# Mutational analysis of a minibinder designed against a PemK family protein

The target was a bacterial PemK family protein with the sequence: MISEGQIVLFKFPQTDKKEGKLCPALLLRELPGKFNDWLICMISSNIDQQIPVLDELVTPDASDFIQSGLKAPSIIRASRLAFVDGNVLVGTLGQINTERLYKIKQKLSKWILGA

The starting design was a 64-residue minibinder with the sequence: MDLFDVLYELYQEGRDFMEENYPGYEKVMFILDLPPDSDYDYMYIIVKNKDGKYEVDELTFRRN

In silico complex, binder last:
Amino acid sequence: MISEGQIVLFKFPQTDKKEGKLCPALLLRELPGKFNDWLICMISSNIDQQIPVLDELVTPDASDFIQSGLKAPSIIRASRLAFVDGNVLVGTLGQINTERLYKIKQKLSKWILGA
Amino acid sequence: MDLFDVLYELYQEGRDFMEENYPGYEKVMFILDLPPDSDYDYMYIIVKNKDGKYEVDELTFRRN
Repeated sequence: MISEGQIVLFKFPQTDKKEGKLCPALLLRELPGKFNDWLICMISSNIDQQIPVLDELVTPDASDFIQSGLKAPSIIRASRLAFVDGNVLVGTLGQINTERLYKIKQKLSKWILGA
Repeated sequence: MDLFDVLYELYQEGRDFMEENYPGYEKVMFILDLPPDSDYDYMYIIVKNKDGKYEVDELTFRRN
């Protein structure tokens, strides 16, 4: 069973008709309704893409780095949200701690609501 | 209104659009682009046609 705060792999669509590319993402929320969709945000090891007001940097010295399953310094791209069909989720890498998940959700809330 | 209410409205709009305009397509994902200093929100709809190729459509929403 997957849950909020987990870091998962999902198949990101590619336009050249090949199978999707495996990409890491953070699970933010399961969407209610008759579809099995999840709100996620993308994760990137290209830290130059960081938008500091919103994105969350996870470095090897963080207390939740090892449990996250990330293998390099990474940014959780809260600026890059998506809703994905649960069928494209392939597996779990790990999880972030609850404090970090809350921080991400708080930054998203302030940014979207204009606070 | 909280974060989930805002995002869920966008999700419902995107899902409704997909179901109405892409019947029979595999609905794969919706990518949000919410620029901080814009009057508009964007959503990129990704579906898979019966040849197995991905197609992308774009929705634009006026921000309040």

The site comprised a strand of the target (L81 to D85), a neighbouring surface around L31, P32, F35 and D37, and a helix bearing L108, S109, W111, I112 and L113. The binder's first strand paired with the target strand, while its first helix lay across the other two regions. All structures and binding outcomes described here were computed rather than measured. Each variant was made from, and compared with, the best design at that point, termed the baseline.

## D33->T

Binder residue D33, in the first strand, had no persistent contact with the target. With D33->T introduced, the predicted affinity fell, and the starting design remained the baseline. The threonine also found no regular partner, so the contacts did not explain the loss.

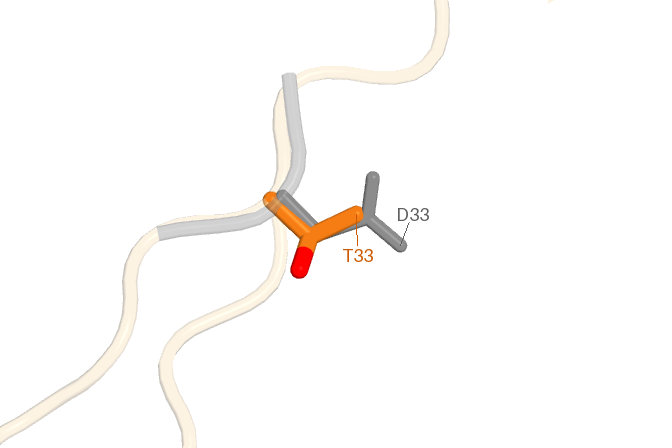
The binder mutation D33->T, with the old side chain in gray and the new one in orange; target residues, blue in the close-ups, are too distant to appear here. Throughout, dashed lines are the polar contacts of just the one model drawn; the description keeps to bonds found in a majority of the models.

## Y11->F/L34->S

On the binder helix, Y11 lay against target L31, D37 and F83 and hydrogen-bonded to D37, while the binder's loop residue L34 rested on target W111. The computed verdict on Y11->F/L34->S was a severely impaired binder, and the pair was discarded. The variant could not be placed reliably on the target. Loss of the tyrosine hydroxyl, loss of hydrophobic cover for the tryptophan, or both may have been responsible.

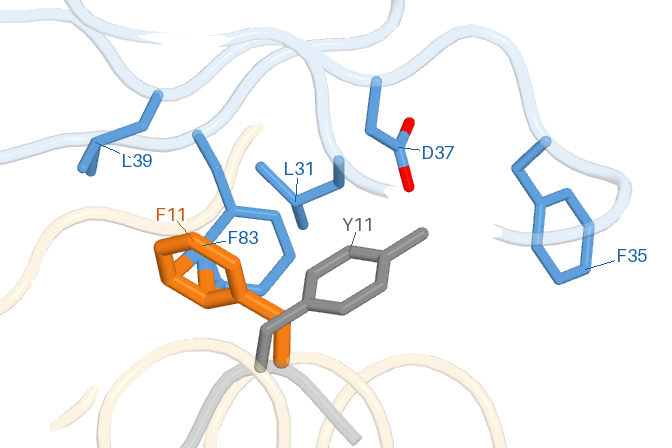
Y11->F, shown with target L31, F35, D37, L39 and F83.

## Y8->F

Y8 of the binder helix contacted target L31 and P32 and donated a hydrogen bond to the P32 backbone. After Y8->F, modelled affinity was roughly maintained, and the baseline was unchanged. Phenylalanine kept only the contact with P32, which suggested that the hydrogen bond contributed little.

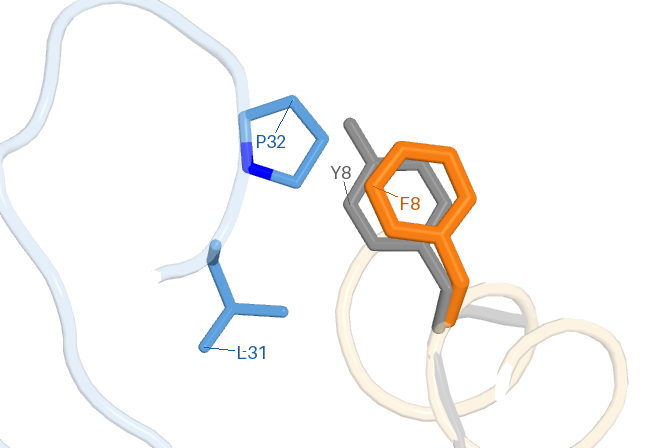
Y8->F beside target L31 and P32.

## M43->V

M43, in the binder's second strand, only grazed target F83. The M43->V change seemed to hurt predicted binding and was not retained. No dependable model of the complex emerged. So marginal a contact hardly accounted for the result, although the long methionine may have supported the binder's own packing in a way that a short, branched valine could not.

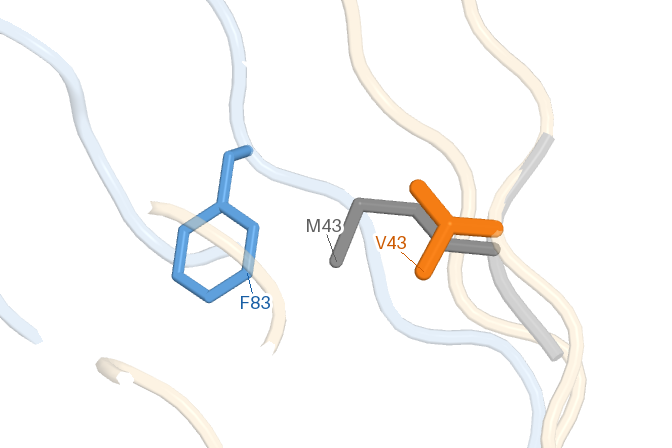
M43->V, shown with target F83.

## M1->I

The binder's N-terminal M1 made glancing contact with target L113. The binder with M1->I approximately matched the baseline in predicted affinity, so methionine was kept. Isoleucine settled more fully against L113, but added contact at a presumably mobile chain end appeared to be worth little.

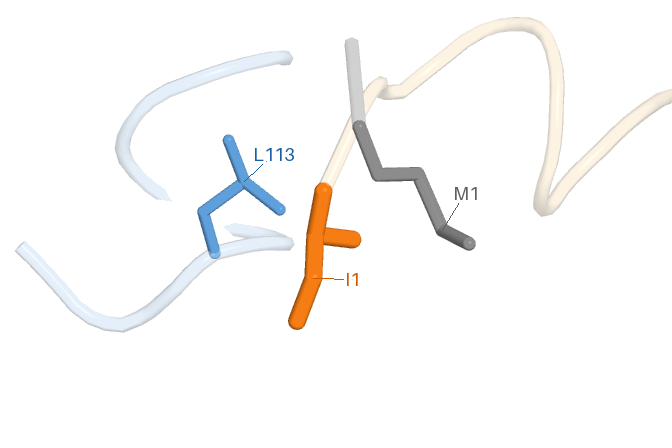
M1->I next to target L113.

## D2->N/L34->V

Binder D2, just ahead of the helix, brushed target L113, and binder L34 lay against target W111. With D2->N/L34->V, the binder was expected to bind less avidly, and neither mutation was carried forward. N2 touched L113 as lightly as the aspartate had, whereas V34 scarcely reached W111. The shorter hydrophobic side chain was a plausible cause, though its effect was not isolated.

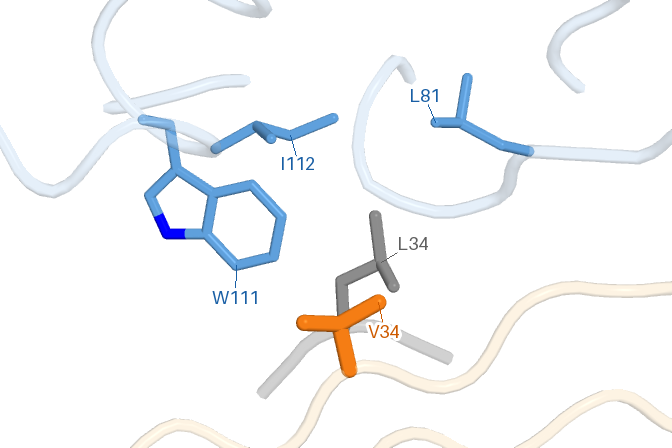
L34->V, shown with target L81, W111 and I112.

## R15->V/M43->R

R15 of the binder helix rested on target F35 and formed a salt bridge with target D37, while binder M43 lay at the fringe of target F83. With R15->V/M43->R introduced, predicted affinity fell sharply, and the baseline stood. The bound arrangement was too uncertain to assign contacts. Valine could not form the salt bridge, and arginine at position 43 may have brought charge into a nonpolar environment; either could have done the damage.

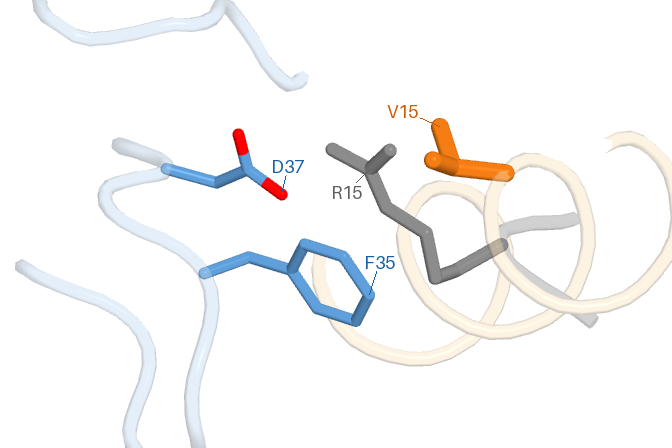
R15->V, with the variant superimposed on the earlier design's pose, near target F35 and D37.

## F4->Q/L32->F

F4 of the binder helix contacted target R29 and P32. In the binder's first strand, L32 shared a backbone hydrogen bond with target L81 and nestled against both L81 and F83. The F4->Q/L32->F variant was predicted to be an impaired binder and was set aside.

F32 preserved the leucine's contacts, but Q4 retained only a faint touch on R29. Elsewhere, binder K27 gained a salt bridge to target D37, and binder I31 and R63 reached target M42 and W111, respectively. Binder Y8 lost its hydrogen bond to target P32, and binder E19 left target F35. A less well seated helix may have outweighed the gains, although strain from the larger residue at position 32 could not be excluded.

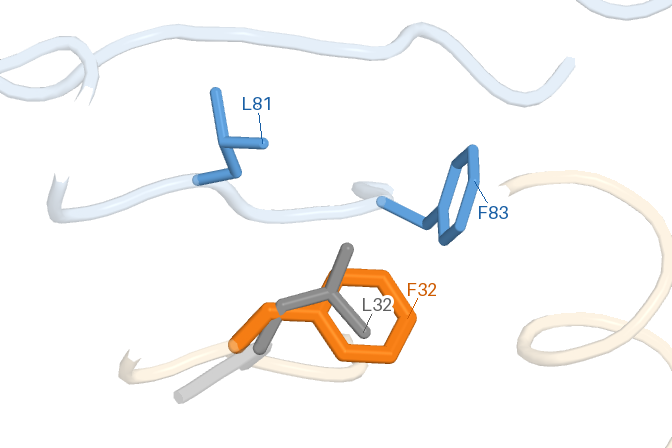
L32->F alongside target L81 and F83.

## F30->Y/L32->V

Binder F30 and L32 formed the centre of the strand pairing, with backbone hydrogen bonds to target F83 and L81, respectively, and side chains lying over these residues. Following F30->Y/L32->V, computed affinity worsened greatly, and the variant was rejected. It yielded no trustworthy binding geometry. Both new residues normally suit strands, so the difficulty probably lay in side-chain fit: a hydroxyl added to a hydrophobic patch, a shortened aliphatic group, or the two together.

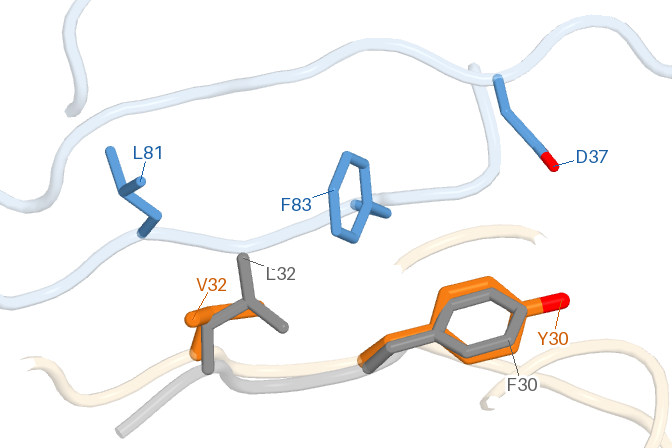
F30->Y and L32->V, shown with target D37, L81 and F83.

## L34->D

The binder's L34, which contacted target W111, was next mutated alone. In the predictions, L34->D appeared to hurt binding, and leucine stayed. The position of the variant on the target was unresolved. A short, charged side chain would be a poor partner for the face of a tryptophan, so the result pointed to a need for hydrophobic packing in this loop.

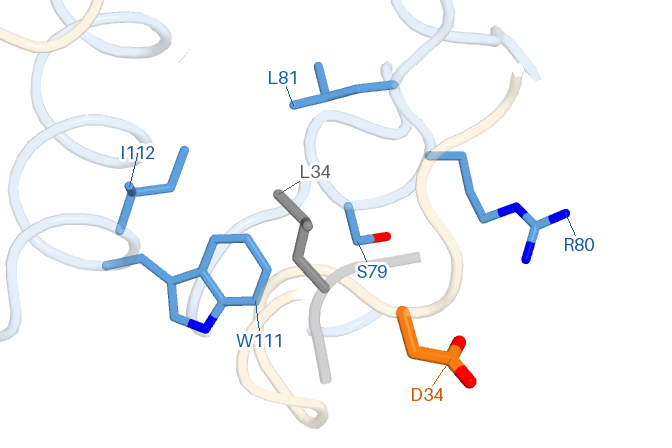
L34->D, with the variant overlaid on the earlier design's pose, among target S79, R80, L81, W111 and I112.

## L32->E

Binder L32 covered target L81 and F83 at the paired strands. The binder with L32->E was predicted to underperform the baseline and was not adopted. Its contacts could not be established with confidence. Glutamate could in principle make the same backbone hydrogen bond, but burying a carboxylate against two nonpolar residues probably carried a desolvation cost.

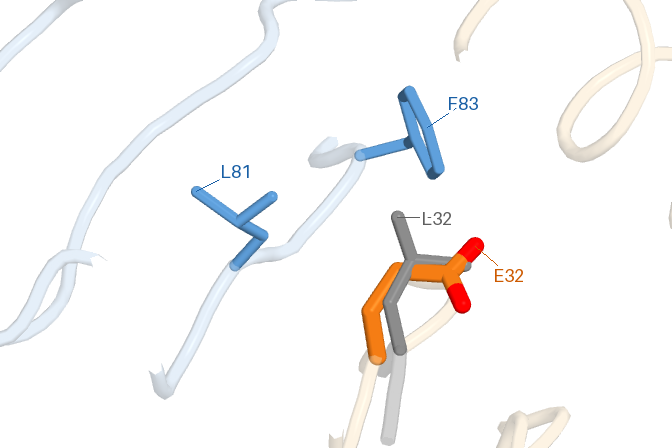
L32->E, shown with target L81 and F83.

## L3->A

L3, at the start of the binder helix, lay against L108, S109 and I112 of the target helix. With L3->A, the binder was predicted to bind far more avidly, and this variant became the baseline.

Alanine kept the contacts with target S109 and I112 and exchanged L108 for L113. Binder M43 now pressed against target F83, while binder E19 lost its contact with target F35 and binder V28 its backbone hydrogen bond to target D85. These distant changes suggested a modest resettling of the binder, perhaps because the branched leucine had fitted awkwardly between the two helices.

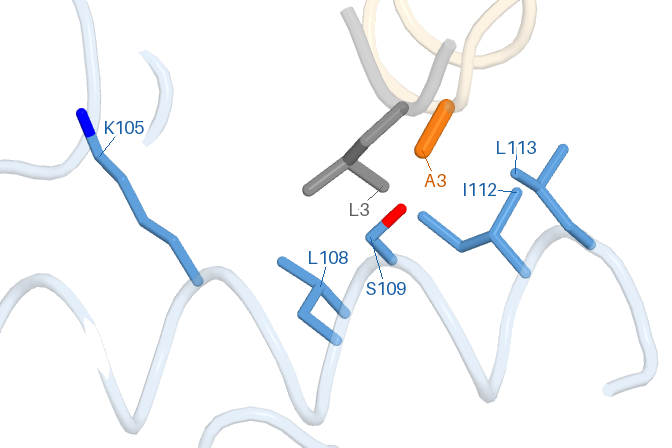
L3->A facing target K105, L108, S109, I112 and L113.

## F30->L/K53->E

Binder F30 engaged target F83 through both backbone and side chain, whereas K53, in the binder's third strand, had no lasting target contact. With F30->L/K53->E introduced, predicted affinity held about steady, and the baseline continued to carry L3->A alone. L30 kept both interactions with F83, and E53 remained unengaged. Binder E19 regained target F35 and binder L34 reached target I112, but binder L7 lost a contact with target L81. An aromatic ring thus seemed dispensable at position 30 when another sizeable hydrophobic group took its place.

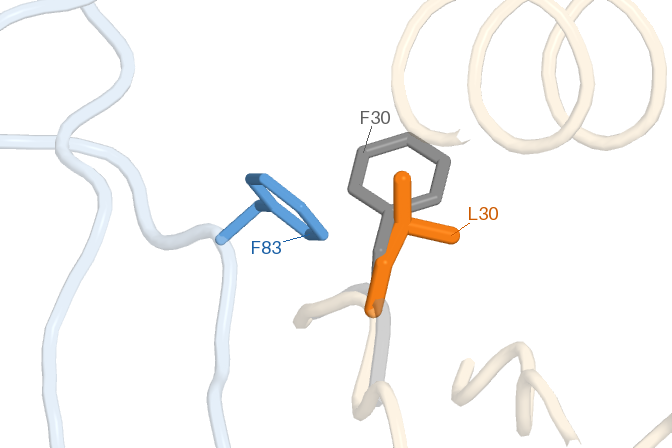
F30->L beside target F83.

## A3->M

The binder's new A3 touched target S109, I112 and L113. The computed verdict on A3->M was an essentially equivalent binder, and alanine was retained. Methionine extended along target K105, L108, S109 and I112. Binder K27 gained a hydrogen bond to the target F83 backbone and binder L34 met target I112, while binder F4 withdrew from target L31 and P32. Since a long residue was tolerated, size alone was unlikely to have been leucine's drawback; a flexible, unbranched chain may have adapted where leucine could not.

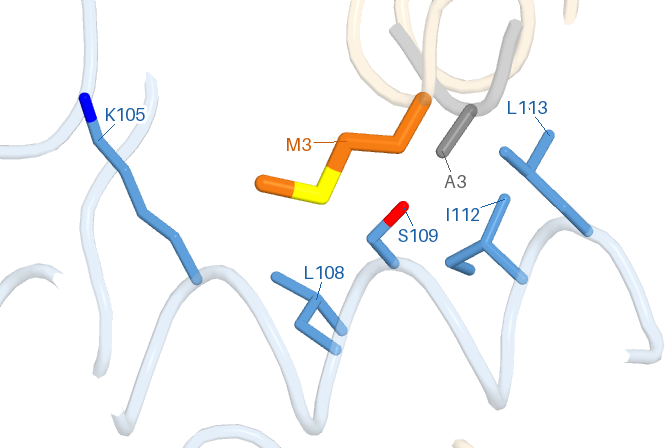
A3->M, shown with target K105, L108, S109, I112 and L113.

## E58->R

E58 lay in the binder's third strand, without a consistent partner on the target. Modelled affinity was more or less maintained after E58->R, which was not kept. The arginine likewise stayed clear of the target, so the charge reversal was probably too remote to matter.

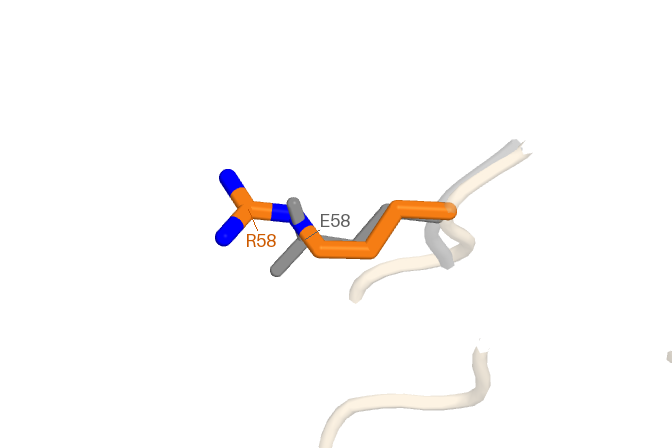
E58->R, with no target residue near enough to be drawn.

## Y11->F/E19->K

Binder Y11 contacted target L31, D37 and F83 and hydrogen-bonded to D37; E19, further along the same helix, no longer had a stable target contact. The Y11->F/E19->K change seemed to do little to predicted binding, and the baseline was unaltered.

F11 kept the tyrosine's packing partners and added target F35, but could not hydrogen-bond to D37. Binder Y8 also reached F35 while losing its hydrogen bond to target P32, and binder R15 lost its salt bridge to D37. Aromatic packing may have offset these polar losses. The tolerance of F11 also cast suspicion on L34->S in the earlier Y11->F/L34->S variant, although the backgrounds differed.

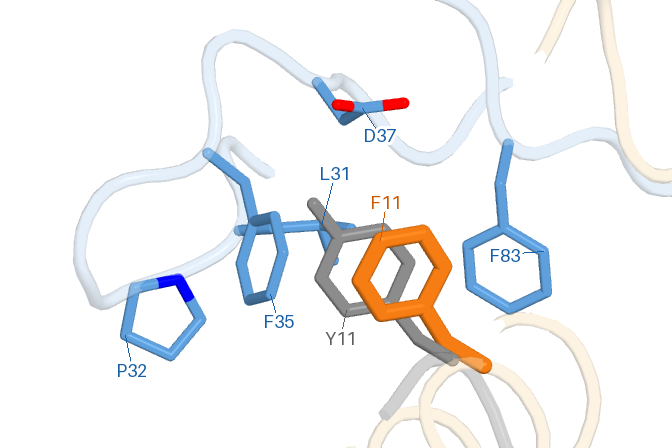
Y11->F among target L31, P32, F35, D37 and F83.

## D33->T/K53->E

Neither D33, in the binder's first strand, nor K53, in its third, made sustained contact with the target. The binder with D33->T/K53->E was predicted to outbind the baseline, and both mutations were carried forward alongside L3->A.

T33 lightly touched target S79 and R80, while E53 still had no partner. Binder K27 gained a hydrogen bond to the target F83 backbone, and binder L34 gained contact with target I112. D33->T alone had been unfavourable in the starting design, and K53->E had been part of a neutral pair. The benefit may therefore have depended on their combination or on the A3 background, and could not be assigned to either mutation.

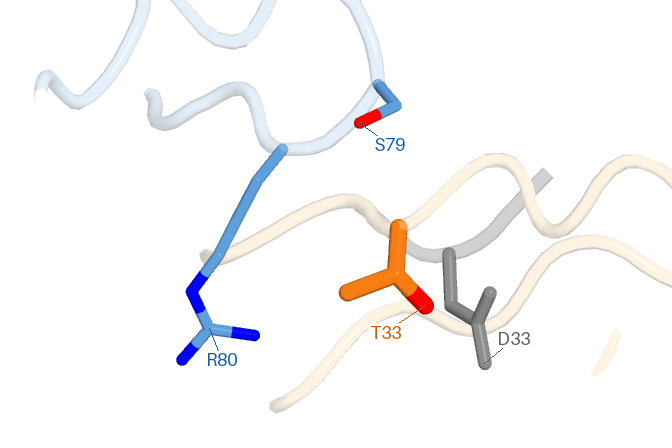
D33->T near target S79 and R80.

## Y11->M/L34->I

In the new baseline, binder Y11 still lay against target L31, D37 and F83 and hydrogen-bonded to D37. Binder L34 contacted target L54, S79, W111 and I112 and shared a backbone hydrogen bond with S79. With Y11->M/L34->I, the binder was expected to bind much less avidly, and both mutations were dropped.

M11 kept the packing partners but lacked the hydrogen bond, and I34 kept every contact except I112. Binder L7 gained contact with target F83, while binder L32 lost it. These changes were modest for so large an effect. Removal of the aromatic ring, the altered branching at position 34, or both may have degraded the fit.

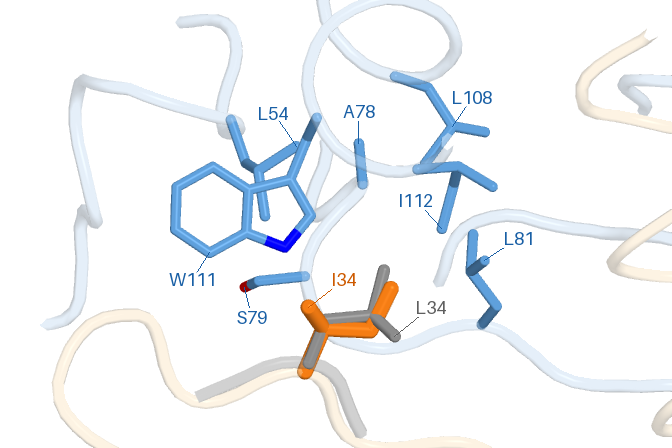
L34->I surrounded by target L54, A78, S79, L81, L108, W111 and I112.

## The final design: L3->A/D33->T/K53->E

The best design overall carried L3->A/D33->T/K53->E and had the sequence: MDAFDVLYELYQEGRDFMEENYPGYEKVMFILTLPPDSDYDYMYIIVKNKDGEYEVDELTFRRN

Its interface was modelled with confidence, and it was predicted to bind far better than the starting design.

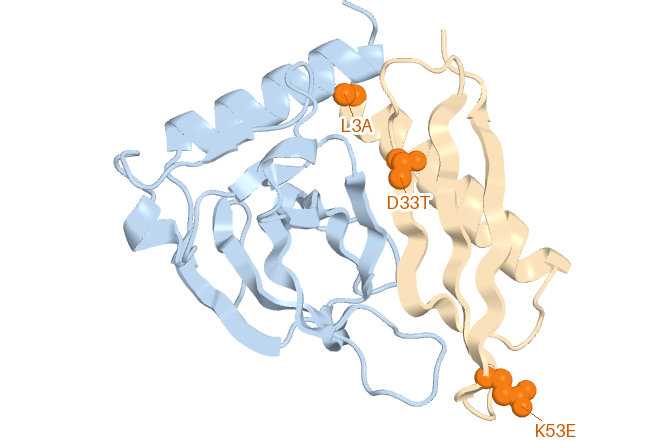
The whole final complex, with the target in pale blue, the binder in pale orange and the side chains that differ from the start as orange spheres.

## What the predictions favoured at this site

The predictions favoured a binder that paired a strand with target L81 and F83 and covered the area with hydrophobic side chains. Binder F30 and L32 supplied both the backbone hydrogen bonds and the packing. Leucine appeared acceptable at position 30, whereas every variant that replaced L32 fared worse, although only glutamate was tested alone. Binder M29 and I31 extended this surface towards target F12 but were never varied. The adjoining loop was best served by L34 against target W111 and I112, and the second strand by M43 near target F83; all variants altering either lost predicted affinity.

On the binder helix, the clearest single gain came at position 3, where alanine or methionine suited the target helix better than leucine. Aromatic residues at positions 4, 8 and 11 covered the surface around target L31 and P32, and the hydroxyls of Y8 and Y11 seemed dispensable. Binder R15 and K27 offered positive charge to target D37, though the R15 salt bridge was lost in one variant without a net penalty. T33 and E53 were favoured as a pair in the A3 background, while changes at binder positions 1 and 58 made little difference.

The predictions argued against charged residues at binder positions 32 and 34 and against shortening M43. Less directly, because the evidence came from paired mutations, they also disfavoured shortening or rebranching L34, replacing R15 with valine, and removing the rings at positions 4 and 11.